A methionine sits among the charged side chains of a mostly helical patch on the target, an archaeal DsrE family protein. Together with a valine and an alanine, it offers nonpolar surface to the binder, an antibody Fv. Nothing here has been tested in an assay: all structures and effects on binding are computed.

Target sequence: MTDKKDLLVIISSSDREKILTALMYARNTHKYEWMGKVRVVFFGPAQRVLVDDAEIASEVDSMVTMVEPVACKYISDRDDLSEMTSKIGVRVEYVGTIIADYINRGFVPMVW

Starting antibody: VH: EVTLKESGPALVKPTQTLTLTCTFSGFSSSIEDIAVGWIRQPPGKALEWLANIDYNNRKYYNPSLKNRLTISKDTSKNQVVLTMTNMDPVDTATYYCARIMLNMLYVWGQGTMVTVSS VL: DIQMTQSPSSLSASVGDRVTITCLASEDIKKLLAWYQQKPGKAPKLLIYASSKLQSGVPSRFSGSGSGTDYTLTISSLQPEDFATYYCQQSKSKPMTFGGGTKVEIK

Backbone model:
Amino acid sequence: MTDKKDLLVIISSSDREKILTALMYARNTHKYEWMGKVRVVFFGPAQRVLVDDAEIASEVDSMVTMVEPVACKYISDRDDLSEMTSKIGVRVEYVGTIIADYINRGFVPMVW
Amino acid sequence: EVTLKESGPALVKPTQTLTLTCTFSGFSSSIEDIAVGWIRQPPGKALEWLANIDYNNRKYYNPSLKNRLTISKDTSKNQVVLTMTNMDPVDTATYYCARIMLNMLYVWGQGTMVTVSS
Amino acid sequence: DIQMTQSPSSLSASVGDRVTITCLASEDIKKLLAWYQQKPGKAPKLLIYASSKLQSGVPSRFSGSGSGTDYTLTISSLQPEDFATYYCQQSKSKPMTFGGGTKVEIK
């Protein structure tokens, strides 16, 4: 029986370097099987950076099948980000219940 | 749906300063957090990039014109403003503003023609 | 700054022709390249982003490819509405930089 925990990476910071570091950790954790499942949620100012920064968007696009990223629909619709967020490959959903569901299923949350 | 519209004088005399305004509509949040670029096109000629102002208010200018250009945001009016000093007849062009997403020109305004002549 | 060299500067073609336009970047842009179409008297519009992804509403006869420094826009079967000027633009680094444009004219 494996004791590996599942990881939920919540990316909220508008700091480019923090976003890139969070994505690198999520990618490596998945790649090297340091933990079980890895999932990414964009929730907050990071959502604007996601659609404005081509390098970050490209990195996320390359990870879509690995980490199944989701961005908050409320913020995305409010700030007119939803079309571009979807084009990157990130689902746009109300994330409050999604985050809660991950945590209730035993995912360890990590906020960046 | 976000739309952009350029406004400014159609005619400018040589040596005068051109002021162009890009007005956003259909946007529900402050323009402080969006990136905007300005591009011009002389009649029958290629596109020429002028300036960008990004979501963190960093400003980038075309090096050949940088001493003549200033870009800024007026968040109270949902406007981005470009000024270009010391206008010359060779600056006659259509001027476009555009919303930048993923470091590209995602949505363009219709453009405004500026003629520089005495 | 990353320099973009676009070729050819113009070409003449007939309806139904396959048209290929190339862009060369001065350094690796990791497929972060956009293509714009501009019809006479109109503002440019985005056709392709990230080298090969079609913008909404763009016909499937348009395709983009390339990697590293070499990129290509292809129109598989030229239509009357495709006679326009095309520009590439690298989106990897700030400031963004453009190719010189390719005017596609009726033969």
């Amino acid at each position: 029986m494996t004791d590996k925990k599942d990881l939920l990476v919540i990316i909220s910071s508008s700091d480019r370097e923090k976003i890139l570091t969070a994505l690198m950790y999520a990618r490596n954790t998945h790649k090297y099987e340091w933990m079980g499942k890895v999932r990414v949620v964009f929730f907050g100012p990071a959502q604007r950076v996601l659609v404005d920064d081509a390098e970050i968007a490209s990195e996320v696009d390359s990870m879509v099948t690995m980490v199944e990223p989701v961005a908050c629909k409320y913020i995305s619709d409010r700030d007119d980000l939803s079309e571009m967020t979807s084009k990157i490959g990130v689902r746009v959903e109300y994330v409050g219940t999604i985050i809660a569901d991950y945590i209730n299923r035993g995912f360890v949350p990590m906020v960046w | 749906e976000v739309t952009l519209k350029e406004s400014g004088p159609a005619l400018v005399k040589p040596t005068q300063t051109l002021t162009l305004t890009c007005t956003f509509s259909g946007f529900s949040s402050s323009i402080e957090d969006i990136a905007v670029g300005w591009i011009r096109q002389p009649p029958g000629k290629a596109l020429e990039w002028l300036a960008n102002i990004d979501y963190n208010n960093r400003k980038y200018y075309n090096p050949s014109l940088k001493n003549r250009l200033t870009i800024s945001k007026d968040t109270s009016k949902n406007q981005v403003v470009l000024t270009m000093t010391n206008m010359d007849p060779v600056d006659t062009a259509t001027y476009y503003c555009a919303r930048i997403m993923l470091n590209m020109l995602y949505v363009w305004g219709q453009g405004t023609m500026v003629t520089v002549s005495s | 700054d990353i320099q973009m060299t676009q070729s050819p500067s113009s070409l003449s073609a007939s309806v139904g022709d396959r048209v290929t336009i190339t862009c060369l970047a001065s350094e690796d842009i990791k497929k972060l390249l956009a293509w714009y179409q501009q019809k006479p008297g109109k503002a440019p519009k985005l056709l392709i982003y990230a080298s090969s992804k079609l913008q909404s509403g763009v016909p499937s006869r348009f395709s983009g490819s390339g990697s590293g420094t070499d990129y290509t826009l292809t129109i598989s079967s030229l239509q009357p509405e495709d006679f326009a000027t095309y520009y590439c633009q690298q989106s990897k680094s700030k400031p963004m930089t453009f190719g010189g444009g390719t005017k596609v004219e009726i033969k």

Numbering runs sequentially along each chain and follows no antibody scheme. At the start, heavy-chain Met101 and Leu102 in CDR-H3 rest against target Met84 and Val51. Around them, heavy-chain Asp33, heavy-chain Arg99 and light-chain Lys53 form salt bridges with target Arg48, Asp80 and Asp61, respectively. Each mutant is made from the best design so far, called the working design, and compared with it.

Heavy-chain Ile100→Arg/light-chain Tyr49→Arg is predicted to be harmful. The isoleucine only grazes target Asp52, while the framework tyrosine lies against target Lys87. The mutant cannot be placed reliably on the target. An arginine beside that lysine may be repelled, though either change could be responsible.

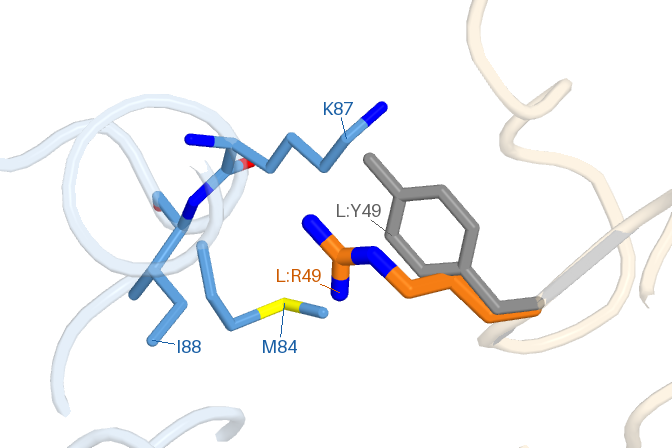
Light-chain Tyr49→Arg is overlaid on the earlier pose near target Met84, Lys87 and Ile88, with the old side chain gray, the new one orange and target residues blue. In every panel, a dashed line is a polar contact in that particular model; the text goes by what most predictions agree on, which may be fewer bonds.

Heavy-chain Asp33→Tyr/Tyr106→Asp comes out behind in the prediction. It gives up the salt bridge to target Arg48, along with a ring that covers target Met84 and hydrogen-bonds to target Glu83. The new contacts are uncertain. Aspartate seems a poor partner for methionine and glutamate, but the two changes are not separated.

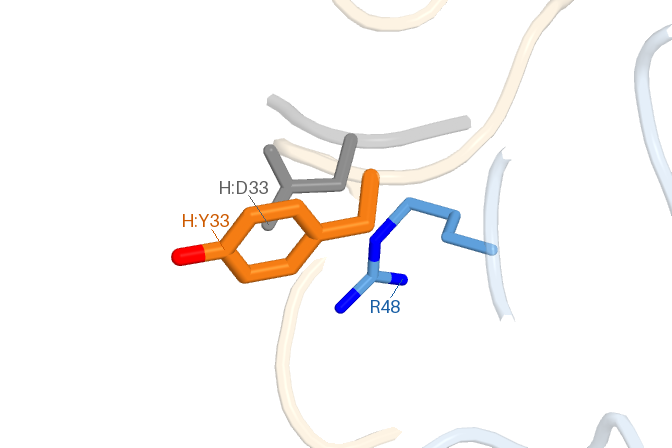
Heavy-chain Asp33→Tyr is overlaid on the earlier pose beside target Arg48.

Light-chain Lys53→Arg is expected to give a weaker binder. The CDR-L2 lysine pairs with target Asp61, and although arginine keeps the charge, no dependable complex emerges. The site may suit a compact amino group better than a broad guanidinium.

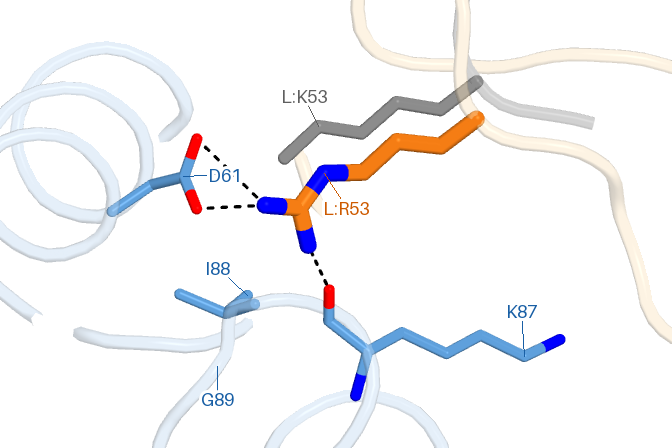
Light-chain Lys53→Arg appears with target Asp61, Lys87 and Ile88.

Heavy-chain Ile34→Met/Asn56→Gln is predicted to be helpful, and the mutant becomes the working design. Neither original residue holds a steady contact, nor does the methionine, and the longer glutamine just reaches target Ser14. Elsewhere, heavy-chain Ser29 gains a hydrogen bond to the backbone of target Arg78, while target Glu55 gains packing from light-chain Leu32 and a salt bridge from light-chain Lys92. The benefit may therefore come from a shift in how the loops sit, and it cannot be assigned to either change alone.

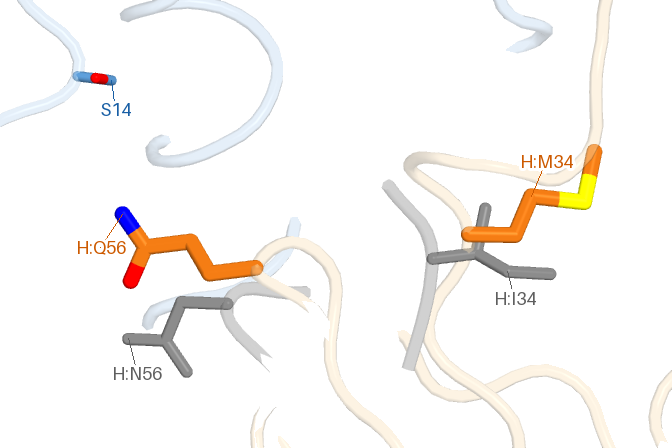
Heavy-chain Ile34→Met/Asn56→Gln is shown with target Ser14.

Heavy-chain Ser29→Met/Arg99→Ser is predicted to be severely damaging. The original serine hydrogen-bonds to the backbone of target Arg78. The arginine pairs with target Asp80 and also bonds to the backbone of target Asp79 and Asp80. The mutant's placement is unresolved, but methionine has no hydroxyl and serine has neither arginine's charge nor its reach, so this polar network is probably lost.

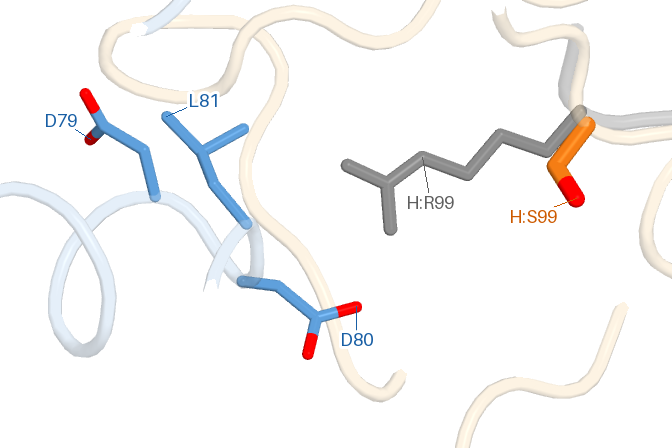
Heavy-chain Arg99→Ser is overlaid on the earlier pose near target Asp79, Asp80 and Leu81.

Heavy-chain Leu102→Ile/Met104→Tyr makes a far poorer predicted binder. The leucine nestles among target Val51, Ala54, Met84 and Ile88, with a main-chain hydrogen bond to that valine, whereas the methionine only brushes target Met84. With no trustworthy structure for the mutant, we can only infer that isoleucine's branch near the backbone, tyrosine's bulk, or both spoil the fit.

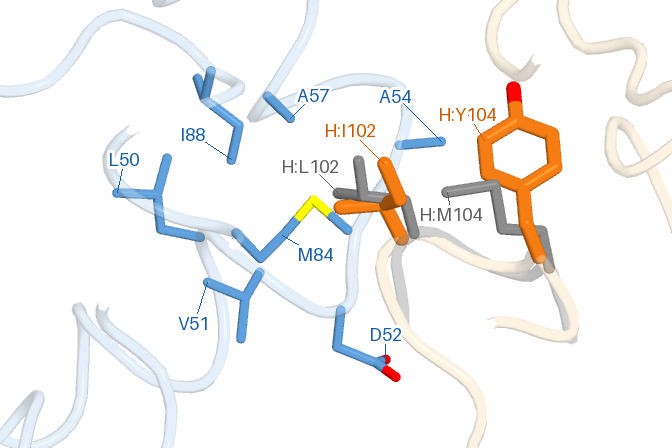
Heavy-chain Leu102→Ile/Met104→Tyr is overlaid on the earlier pose among target Val51, Ala54, Met84 and Ile88.

With light-chain Ser91→Tyr, the antibody falls behind in the prediction. The small CDR-L3 serine makes only glancing contact with target Ala54. There may be too little room for a ring, although the tyrosine's position is uncertain.

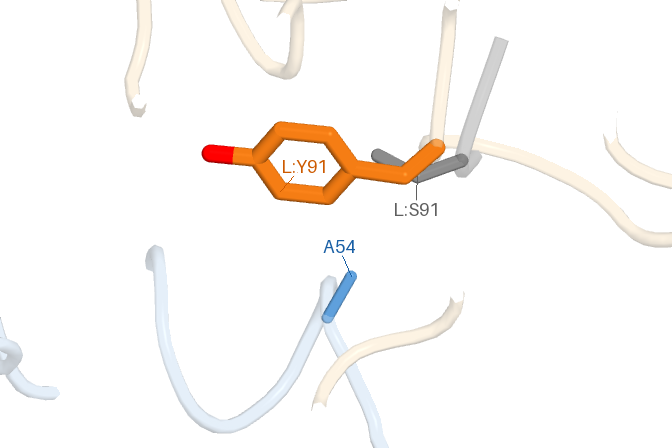
Light-chain Ser91→Tyr is drawn beside target Ala54.

Light-chain Gln55→Arg is predicted to be very harmful. Glutamine can accept a hydrogen bond from target Lys87, and does so in the working design. Arginine is a donor and shares the lysine's charge, which may explain why the mutant finds no convincing position on the target.

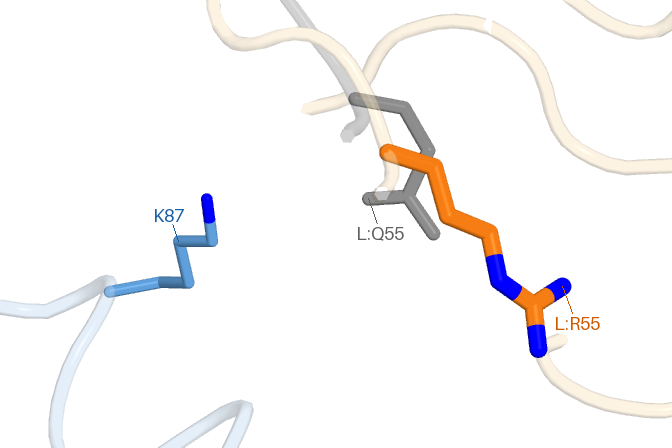
Light-chain Gln55→Arg appears with target Lys87.

Heavy-chain Tyr55→Val comes out ahead in the prediction and is carried forward. The CDR-H2 tyrosine leans on target Val49 and Asp52, while valine keeps only the aspartate contact. Heavy-chain Asp33 now meets target Asp79, and light-chain Lys92 loses its salt bridge to target Glu55. The gain belongs to this single change, but the contacts do not readily explain it.

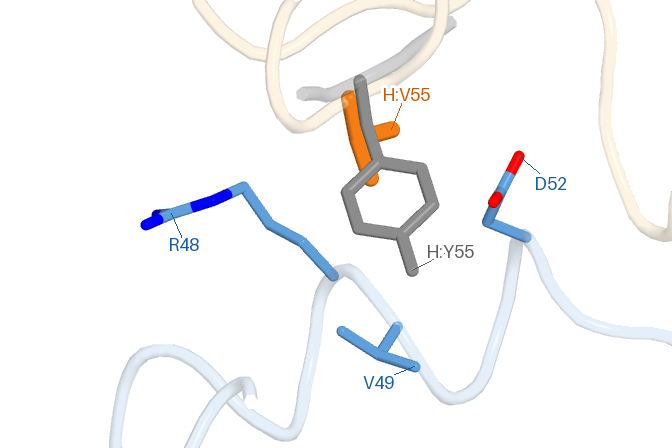
Heavy-chain Tyr55→Val is shown with target Arg48, Val49 and Asp52.

Heavy-chain Ala35→His/Met101→Ile is expected to be a much weaker binder. The alanine scarcely reaches target Asp52, and the methionine spans target Val51 and Met84. No reliable complex is obtained. A shorter, branched isoleucine may fail to follow the surface as flexible methionine does, or histidine may crowd the space that alanine occupies.

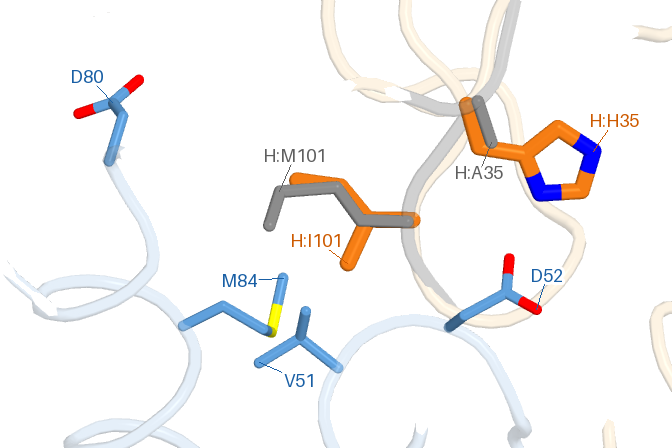
Heavy-chain Ala35→His/Met101→Ile is overlaid on the earlier pose near target Val51, Asp52, Asp80 and Met84.

Heavy-chain Arg99→Lys/light-chain Ser56→Asp lands far behind in the prediction. The arginine holds both the side chain and the backbone of target Asp80, and the serine hydrogen-bonds to target Lys87. On charge alone both replacements look reasonable, yet the mutant has no well-defined binding position. Lysine may be unable to reproduce arginine's spread of hydrogen bonds, although neither mutant at this position changes the arginine alone.

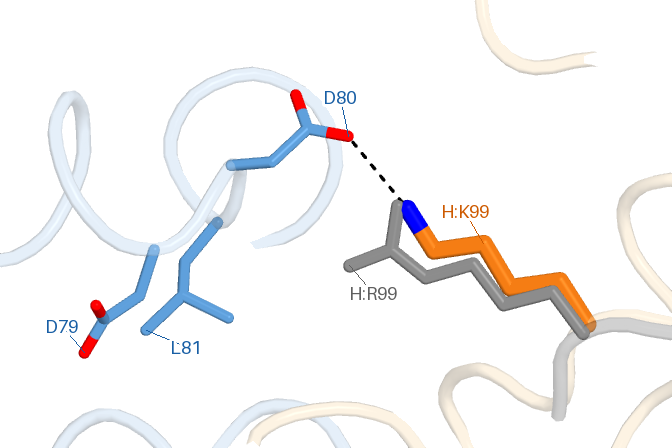
Heavy-chain Arg99→Lys is drawn with target Asp79, Asp80 and Leu81.

Light-chain Leu32→Phe gives a poorer predicted binder. The ring keeps leucine's contacts with target Ala54 and Glu55 and extends to target Ser58. Heavy-chain Val2 and Ser29 also gain packing against target Asp80 and Arg78, respectively. These added contacts leave the result unexplained, and show that touching more surface need not mean a better fit.

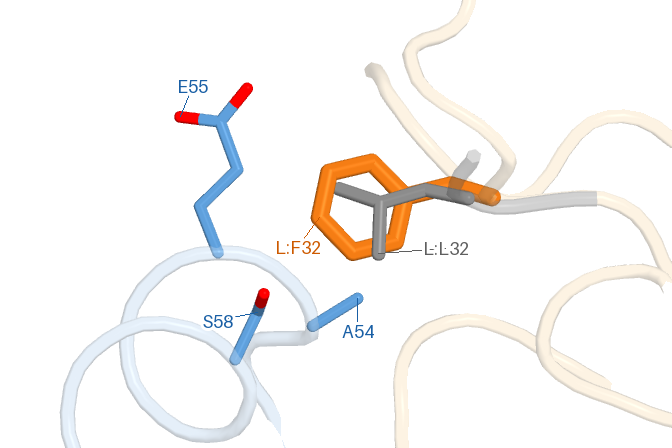
Light-chain Leu32→Phe appears beside target Ala54, Glu55 and Ser58.

Light-chain Leu32→His is predicted to be highly damaging. Histidine touches target Ala54 and Ser58 but gives up target Glu55, and heavy-chain Met101 comes away from target Val51. Both rings fare worse than leucine, suggesting that an aliphatic shape fits here and that polarity may carry a further cost.

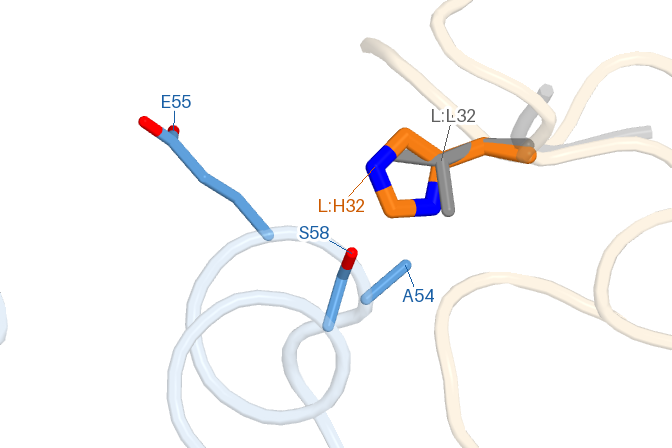
Light-chain Leu32→His appears beside target Ala54, Glu55 and Ser58.

Heavy-chain Asp33→Tyr/light-chain Lys94→Arg is expected to be a much stronger binder, and it becomes the working design. The aspartate pairs with target Arg48 but also lies close to the like charge of target Asp79. Tyrosine still packs against that arginine and removes the repulsion, plausibly a good trade for a salt bridge. On the light chain, arginine preserves lysine's salt bridge to target Asp52 and may also contribute. The earlier setback with this same tyrosine may thus reflect its companion, heavy-chain Tyr106→Asp, though the background has changed too.

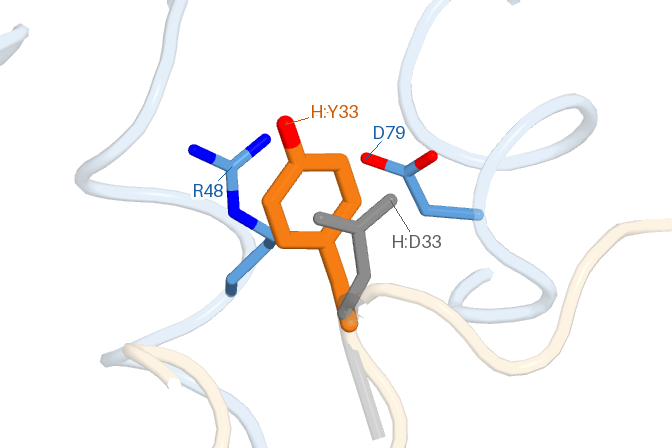
Heavy-chain Asp33→Tyr is shown with target Arg48 and Asp79.

Heavy-chain Tyr33→Asp/Val55→Tyr comes out far behind in the prediction. The restored aspartate again sits near target Asp79, and makes a backbone hydrogen bond with target Arg48 without recovering the salt bridge. The restored tyrosine adds target Val49 to valine's contacts with target Arg48 and Asp52. Heavy-chain Asp54 escapes the like charge of target Asp52, but heavy-chain Arg99 approaches that of target Arg48. Since light-chain Arg94 is still present, it appears unable to sustain the advantage alone.

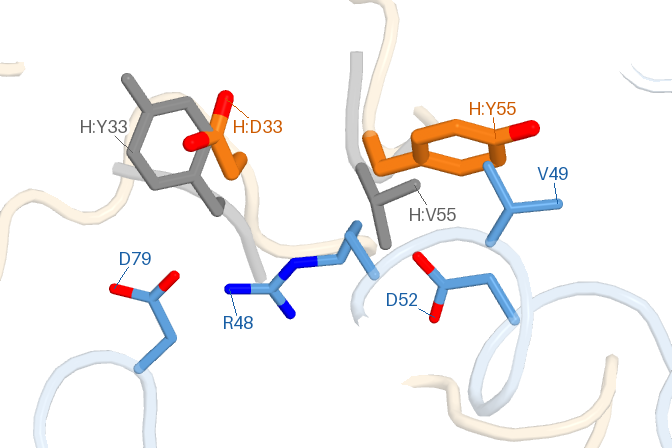
Heavy-chain Tyr33→Asp/Val55→Tyr is drawn with target Arg48, Val49, Asp52 and Asp79.

Heavy-chain Gln56→Ser/Met104→Val is predicted to be harmful. In the working design, the glutamine now hydrogen-bonds to the backbone of target Ser14, and the methionine lightly touches target Met84. Neither shorter replacement keeps a steady contact. Heavy-chain Leu102 also loses a main-chain hydrogen bond to target Asp52, although heavy-chain Tyr106 gains a hydrogen bond to target Lys87. Reach probably matters at one or both changed positions.

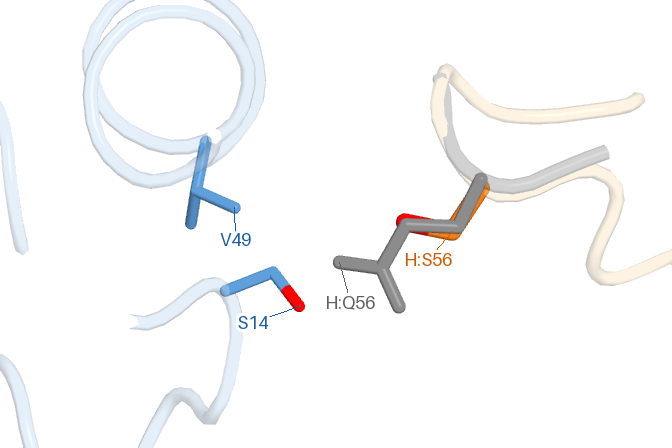
Heavy-chain Gln56→Ser appears with target Ser14 and Val49.

Heavy-chain Val55→Ile/light-chain Ser91→Ala is predicted to be tolerated, with no clear gain, so the working design stays as it is. Isoleucine keeps the contacts with target Arg48 and Asp52 and adds target Val49, while heavy-chain Asp54 again moves clear of target Asp52. Alanine skims target Ala54 just as serine does, suggesting that small size matters more there than the hydroxyl.

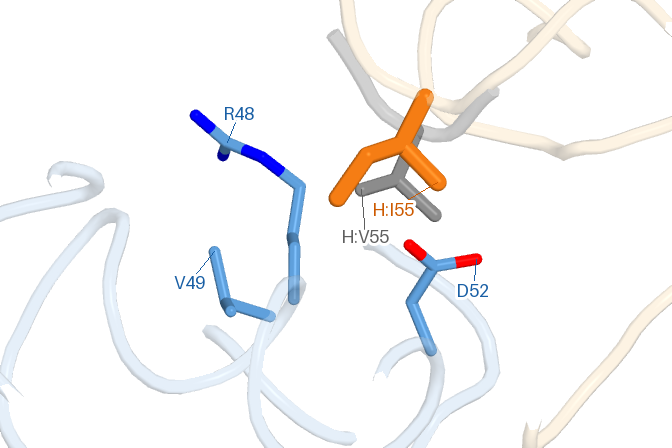
Heavy-chain Val55→Ile is shown with target Arg48, Val49 and Asp52.

The best design overall carries heavy-chain Asp33→Tyr/Ile34→Met/Tyr55→Val/Asn56→Gln and light-chain Lys94→Arg. It is a far better predicted binder than the start, and its interface is modelled with confidence.

Final antibody: VH: EVTLKESGPALVKPTQTLTLTCTFSGFSSSIEYMAVGWIRQPPGKALEWLANIDVQNRKYYNPSLKNRLTISKDTSKNQVVLTMTNMDPVDTATYYCARIMLNMLYVWGQGTMVTVSS VL: DIQMTQSPSSLSASVGDRVTITCLASEDIKKLLAWYQQKPGKAPKLLIYASSKLQSGVPSRFSGSGSGTDYTLTISSLQPEDFATYYCQQSKSRPMTFGGGTKVEIK

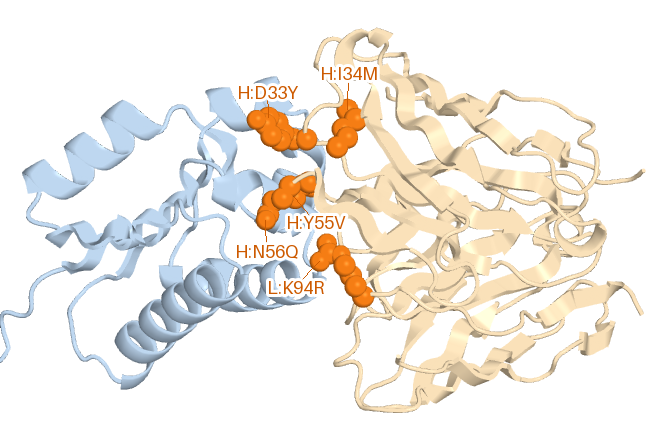
The final complex shows the target in pale blue and the antibody in pale orange, with side chains that differ from the start as orange spheres.

Against this target, the predictions favor a nonpolar center, with heavy-chain Met101 and Leu102 on target Val51 and Met84, and heavy-chain Tyr106 helping to cover the methionine. The backbone of heavy-chain Leu102 and Asn103 bonds to the target's backbone along Val51 and Asp52. Around this center, they favor well-matched polar partners: heavy-chain Arg99 for target Asp80, and light-chain Lys30, Lys53, Gln55 and Arg94 for target Glu55, Asp61, Lys87 and Asp52, respectively.

Near target Arg48, the preferred designs use uncharged packing, with tyrosine at heavy-chain 33 and valine or isoleucine at heavy-chain 55, while heavy-chain Gln56 reaches the backbone of target Ser14. Beside target Ala54, they keep leucine at light-chain 32 and a small residue at light-chain 91.

The predictions disfavor rings at those two light-chain positions, positive charge facing target Lys87, and arginine at light-chain 53. Less certainly, because the changes come in pairs, they also disfavor an acid beside target Asp79, isoleucine at heavy-chain 101 or 102, and the loss of heavy-chain Arg99.